Scientist: The target is a CdiI immunity protein domain-containing protein from the Vibrio harveyi group.

Target sequence: MTLKHPYSEVDFNVTAAFCLGGFNIYDREESLGEYLDQFDPNDYEQLSILLDERLFESRMKNGYLPEHKKVIMNVLKEALIDEDYDFEAILQDDDDHYFCLPWDWIIENPRGFFEFVYLKMYEKWAELIVADGLTVTKPEEISSIANN

Starting minibinder: SAEDEAYLAQARALFAELSPLLLEAQRRLLAEIEASEEGGASPEAVAAAREEVRAVARLIFRRLRELPKSKDPELRIEAYDYMSDRIASLEAQQ

Computed backbone of the complex, before any changes:
């Protein structure tokens, strides 16, 4: 059985990079790009504001179910558990896939960035996922997050 | 506004119109990758199938840019979120 994007026939196949979609400025440089360039993604207080705006209160608001949220968290968890996962690589611009982050953004700790994203996803989604009868991994059970 | 809602509906209809082509191209790419792993398909055949997926994606974005009101930045951002998330899912199939 294959989970689909809401109101679509497209399979919901996501990677650890899913959260970056809201920061993708490709072909939106003069609007979204100029806005995002005012923020420092290494300041997690600012990043939290951006995640609220571009992930939790926008992209995920339209028809995504607890099952979708569980899948997103699980793929990110699996990447975080993998000590060899290359978080720097998924941050790189990719014209072939119509992807680029704001031009002034330099993410100093790629793994730490995604650890913070997982913490925020847990904060926002864990109760919804559990209420739907699904399980979700606590941040403290992911060793890299627990040691920070 | 009604015009804003019409723009978003047009963007979604555009994706619905073109997504079958993208799904078929992705299906063919996956078949070529599977055949290559079994020693049957050439690297050139996989590369050609991957380029077909990219060509359909380029078509979708070009058509989106041609819609009326594509210059409204907030509507453009919303339409691109819709398109980009779904295109990325198709490309993540490998």
């Amino acid at each position: 059985m294959t989970l689909k994007h809401p109101y679509s026939e497209v399979d919901f196949n996501v990677t650890a990079a899913f959260c970056l979609g809201g920061f993708n400025i490709y072909d939106r440089e003069e609007s979204l790009g100029e806005y995002l360039d005012q923020f420092d993604p290494n300041d997690y207080e600012q990043l939290s504001i951006l995640l609220d705006e571009r992930l939790f209160e926008s992209r995920m608001k339209n028809g995504y179910l607890p099952e979708h949220k569980k899948v997103i968290m699980n793929v990110l968890k699996e990447a975080l558990i993998d000590e060899d996962y290359d978080f720097e690589a998924i941050l790189q611009d990719d014209d072939d896939h119509y992807f680029c982050l704001p031009w002034d953004w330099i993410i100093e700790n790629p793994r730490g960035f995604f650890e913070f994203v997982y913490l925020k996803m847990y904060e926002k989604w864990a109760e919804l996922i559990v209420a739907d009868g699904l399980t979700v991994t606590k941040p403290e059970e992911i060793s890299s997050i627990a040691n920070n | 506004s009604a015009e804003d809602e019409a723009y978003l509906a047009q963007a979604r209809a555009l994706f619905a119109e073109l997504s079958p082509l993208l799904l078929e191209a992705q299906r063919r790419l996956l078949a070529e990758i599977e055949a290559s792993e079994e020693g049957g398909a050439s690297p050139e055949a996989v590369a050609a199938a991957r380029e077909e997926v990219r060509a359909v994606a380029r078509l979708i974005f070009r058509r989106l840019r041609e819609l009326p009101k594509s210059k409204d930045p907030e509507l453009r951002i919303e339409a691109y979120d819709y398109m980009s998330d779904r295109i990325a899912s198709l490309e993540a199939q490998q």

Structures and outcomes here are computed, not measured: each effect comes from assessing the interface of a predicted complex.

What does R54A/R65M/S84D do to the binder?

Colleague: It is expected to reduce affinity sharply. In helix 2, binder R54 and R65 form salt bridges with target D96 and D27, which neither replacement can make. S84D, in helix 3, adds a charge near target N24 and R28. The model finds no reliable placement for this design, and the blame can't be divided.

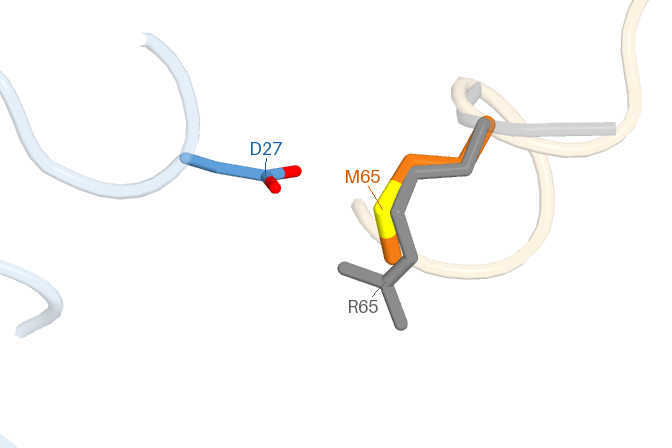
R65M near target D27, overlaid on the earlier pose, with the old side chain gray, the new one orange and target residues blue. Only one of the repeated predictions is pictured each time, with dashes for its possible hydrogen bonds; the description keeps to bonds found in a majority of the models.

Scientist: And A6E/L8I/D81N?

Colleague: Predicted affinity decreases. Positions 6 and 8, in helix 1, make no lasting target contact before or after. D81, in helix 3, pairs with target R28 and R54, whereas neutral asparagine only grazes target G21 and R59. Losing that charge is the likeliest cause, despite a new salt bridge from binder E74 to target R54.

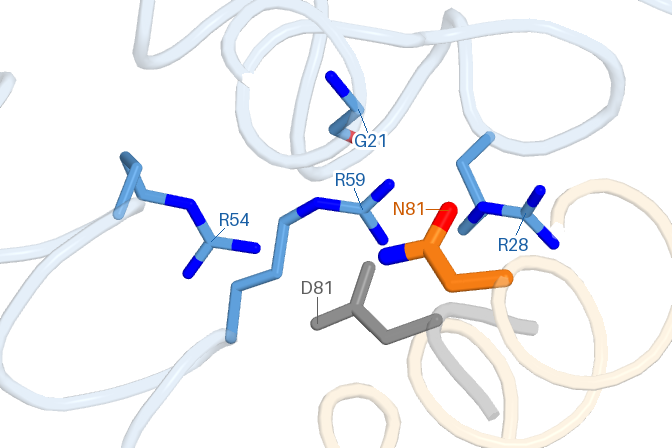
D81N with target G21, R28, R54 and R59.

Scientist: How does F15Y/R58Y/E91D fare?

Colleague: It is far less likely to bind, by the model. Originally, binder F15 rests on target V10, R58 on target Y98, and E91 on target H97. The substitutions add a hydroxyl, trade a flexible cation for a ring, and shorten an acid. No dependable complex emerges to show which matters.

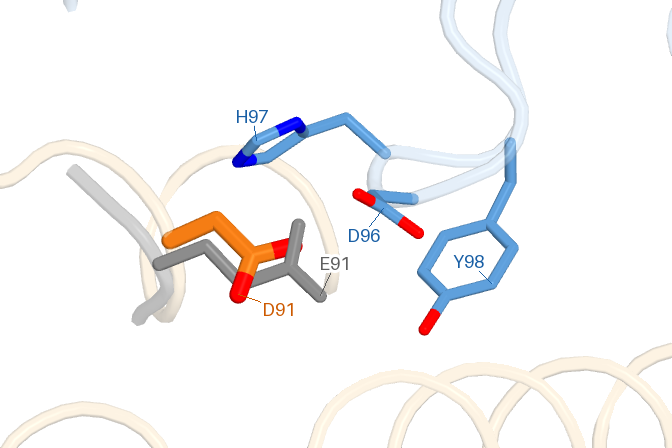
E91D with target D96, H97 and Y98.

Scientist: What about R65M alone?

Colleague: It is predicted to impair binding. Methionine only brushes target Y26 and D27, so the salt bridge to D27 disappears, and binder D81 also loses its pairing with target R54. A positive charge seems useful here. The drop is smaller than with R54A/R65M/S84D, suggesting that the other substitutions added to that loss.

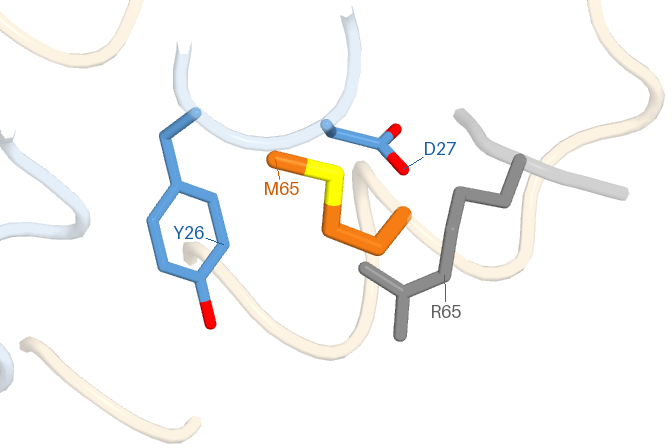
R65M with target Y26 and D27.

Scientist: What happens with Q93Y, in the binder's tail?

Colleague: Predicted affinity is essentially unchanged. Glutamine skims target D11 and N13, while tyrosine lies against N13. That extra contact apparently adds little, so the starting design remains the running best.

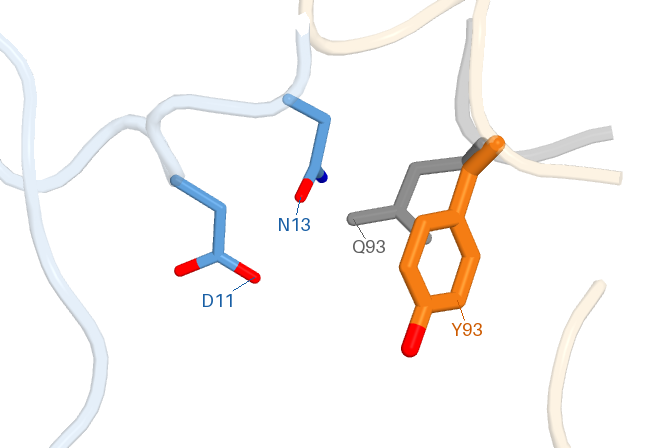
Q93Y with target D11 and N13.

Scientist: And D85N, in helix 3?

Colleague: That design is predicted to bind much more weakly. Binder D85 forms a salt bridge with target R59. Asparagine is nearly the same size but uncharged, and the model no longer settles on a complex. With only this substitution involved, the negative charge looks important.

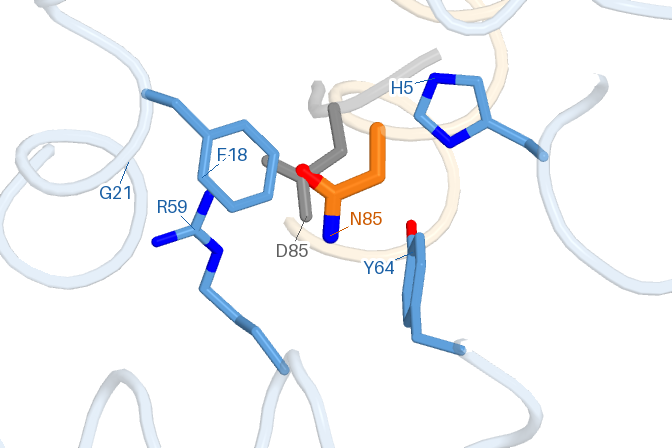
D85N, overlaid on the earlier pose, with target H5, F18, G21, R59 and Y64.

Scientist: What does L90A do, further along that helix?

Colleague: It is expected to enhance affinity, and becomes the running best. Leucine sits against target V10, which alanine hardly reaches, but binder L23 in helix 1 now meets target E9 and V10. The smaller side chain may give this target loop room to settle against helix 1.

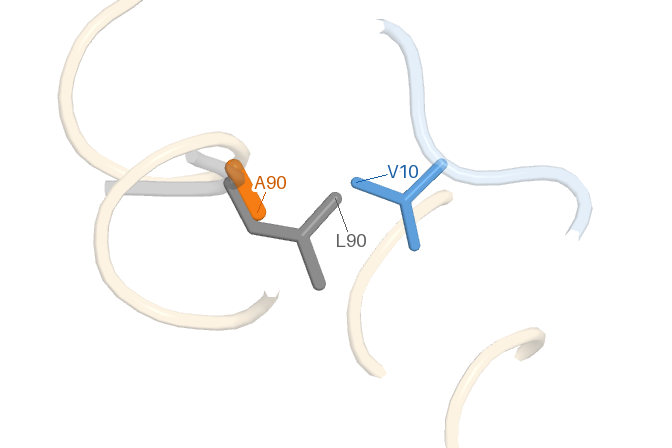
L90A with target V10.

Scientist: With A90 in place, how about R54N/E78M/Y82D?

Colleague: Predicted affinity falls steeply. Binder N54 still touches target D96, but without arginine's salt bridge. In helix 3, M78 gains contact with target K61, and D82 lies against target N62, where tyrosine had grazed target Y7. Binder L23 also leaves target E9 and V10. The lost bridge and loop packing plausibly outweigh the gains, though no substitution is isolated.

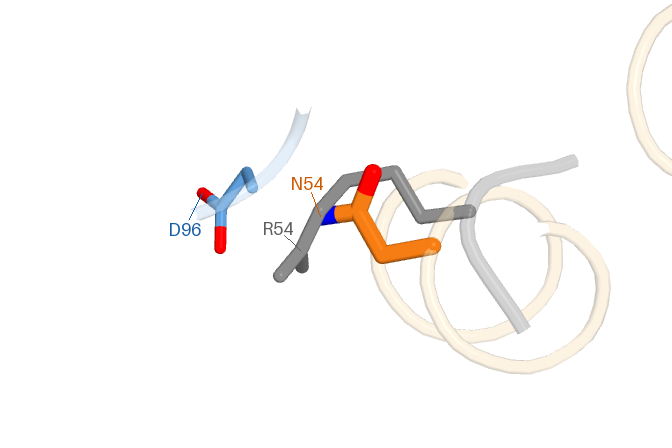
R54N with target D96.

Scientist: And D81K/R86K?

Colleague: The pair is predicted to impair binding severely, leaving no credible bound arrangement. K81 puts a positive charge where aspartate faced target R28, R54 and R59, so repulsion is a likely cause, consistent with the design containing D81N. R86K may contribute, since that arginine touches target H5 and V10 and hydrogen-bonds to the backbone of target P6.

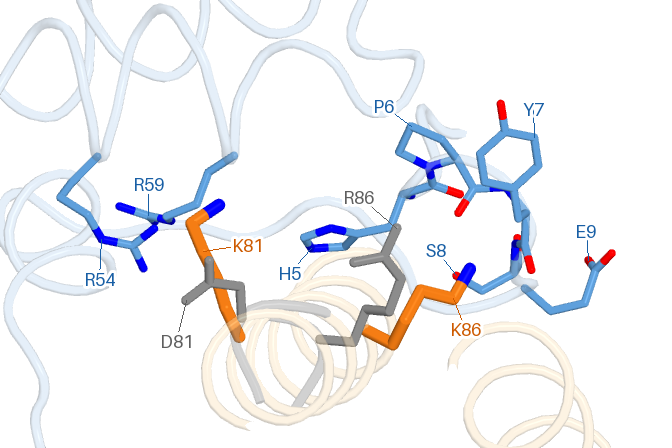
D81K/R86K, overlaid on the earlier pose, with target H5, the P6–E9 stretch, R54 and R59.

Scientist: What comes of F61Y/I77Y?

Colleague: The model expects about the same affinity, and the L90A design stays the running best. In helix 2, either ring at 61 lies against target Y98. In helix 3, Y77 keeps isoleucine's contacts with target R28 and L32, reaches target S31 and R54, and hydrogen-bonds to S31 and the L32 backbone. The contacts don't explain why this brings no gain.

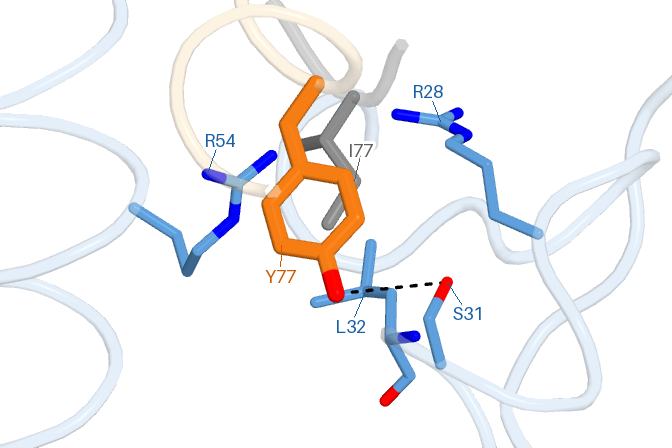
I77Y with target R28, S31, L32 and R54.

Scientist: How does Y82F/R86A compare?

Colleague: It is predicted to bind more tightly, making it the new running best. F82 lightly touches target H5 and N62 instead of Y7. A86 keeps contact with H5 but gives up target V10 and the hydrogen bond to target P6. Meanwhile, binder F15 shifts from V10 to target S8, and binder L22 and Q26 close on V10. Trimming helix 3 may again help the loop meet helix 1, though the substitutions share the credit.

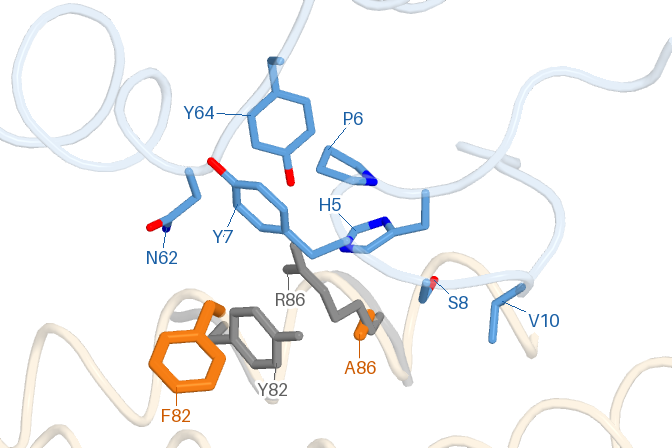
Y82F/R86A with target H5, P6, Y7, S8, V10, N62 and Y64.

Scientist: From there, what about F15H/Y80I/A92P?

Colleague: Binding becomes far less likely, by the model, with no trustworthy placement. Binder Y80, in helix 3, hydrogen-bonds to target D27 and lies against D27 and R28; isoleucine has neither its hydroxyl nor its reach. H15 puts a smaller, polar ring by target S8, and P92 stiffens the tail beside target N13 and V14. Any of these could be responsible.

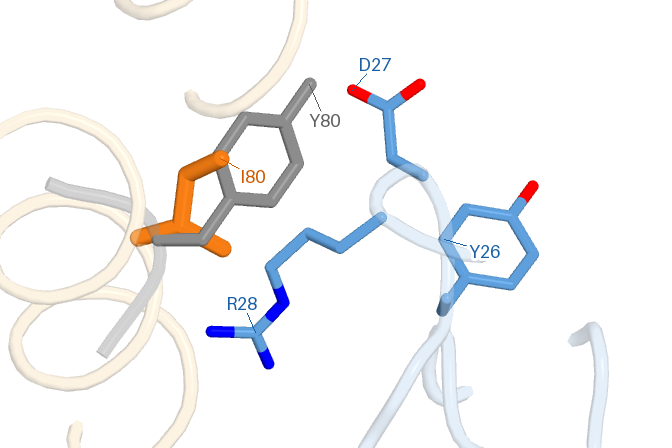
Y80I with target Y26, D27 and R28.

Scientist: And Q93T?

Colleague: Predicted binding holds steady, and the running best stands. Glutamine only grazes target N13, and threonine makes no lasting contact. As with Q93Y, this position seems to matter little.

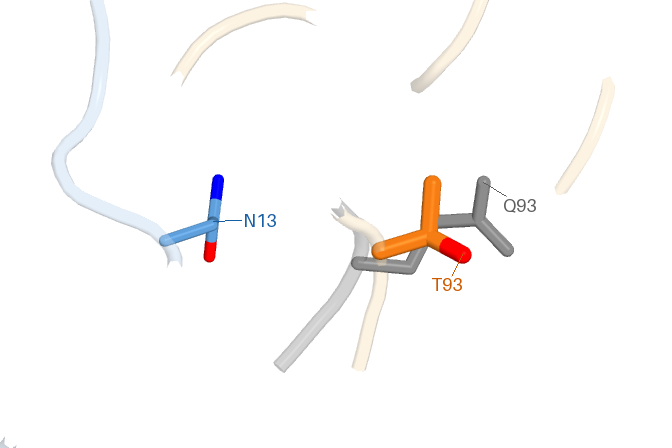
Q93T with target N13.

Scientist: What does F82Y/A90Q do?

Colleague: It is expected to reduce affinity greatly. Y82 presses against target H5 and N62 and hydrogen-bonds to the target P6 backbone, while Q90 rests on target V10. However, binder L22 and L23 lose their hold on that loop. Renewed bulk at 90 may displace it, which fits L90A, although the restored tyrosine could contribute.

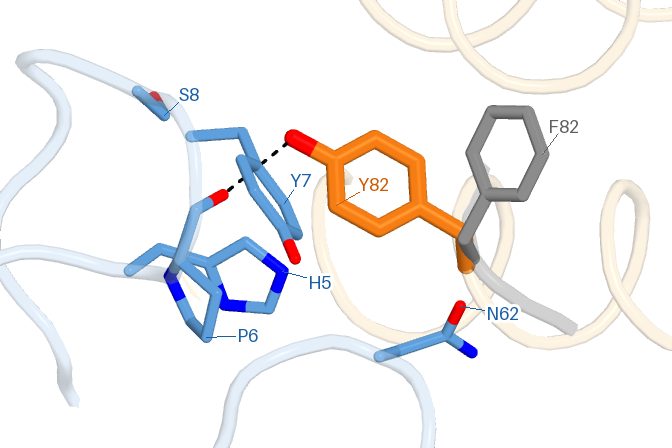
F82Y with target H5, P6, Y7, S8 and N62.

Scientist: And F15W/S19E/L30R, in helix 1?

Colleague: Predicted affinity increases, so this becomes the running best. W15 trades phenylalanine's contact with target S8 for a hydrogen bond to the target Y7 backbone. E19 reaches where serine had no stable contact, hydrogen-bonding to S8 and the target E9 backbone. R30 forms a salt bridge with target D11, which leucine merely touched. All suit this polar loop, but their separate contributions are unknown.

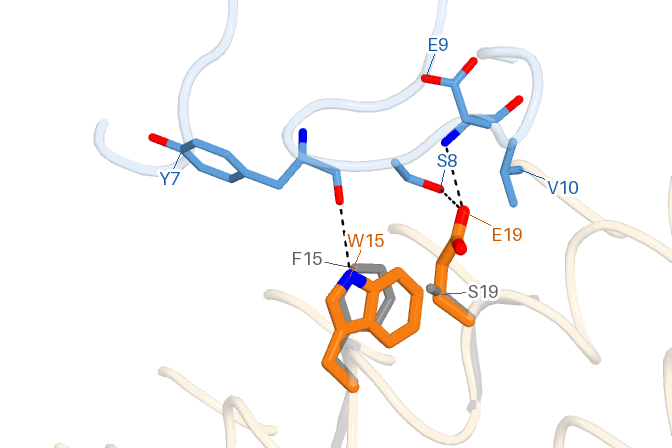
F15W/S19E with target Y7, S8, E9 and V10.

Scientist: Which design is best overall?

Colleague: That one, carrying F15W/S19E/L30R/Y82F/R86A/L90A. It is predicted to bind far more tightly than the start, with a confidently modelled interface.

Final sequence: SAEDEAYLAQARALWAELEPLLLEAQRRLRAEIEASEEGGASPEAVAAAREEVRAVARLIFRRLRELPKSKDPELRIEAYDFMSDAIASAEAQQ

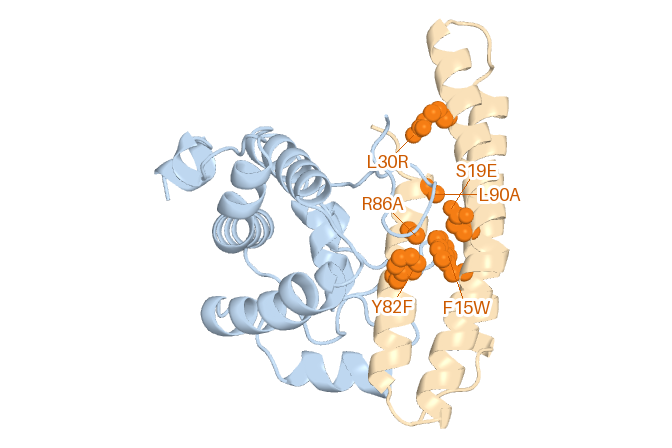
The final complex, with the target pale blue, the binder pale orange and side chains differing from the start as orange spheres.

Scientist: So what does this target want from a binder?

Colleague: The predictions favor matched charges: binder D81 and D85 facing target R28, R54 and R59, and binder R65 facing target D27. Substitutions made alone support D85 and R65 most directly.

The favored design also keeps binder Y80 against target D27 and R28, and I77 against target L32. Binder R58 and F61 meet target Y98, while binder R54 ends up hydrogen-bonding to the target D96 backbone.

Along the target's N-terminal loop, the predictions favor alanine at binder 90 and the F82/A86 pair, with binder L22, L23 and Q26 around target V10. Binder W15, E19 and R30 together supply hydrogen bonds and a complementary charge.

The predictions argue against neutralizing or reversing the paired charges, or restoring bulk at 90. Added contacts at 77 or 93 bring no evident gain.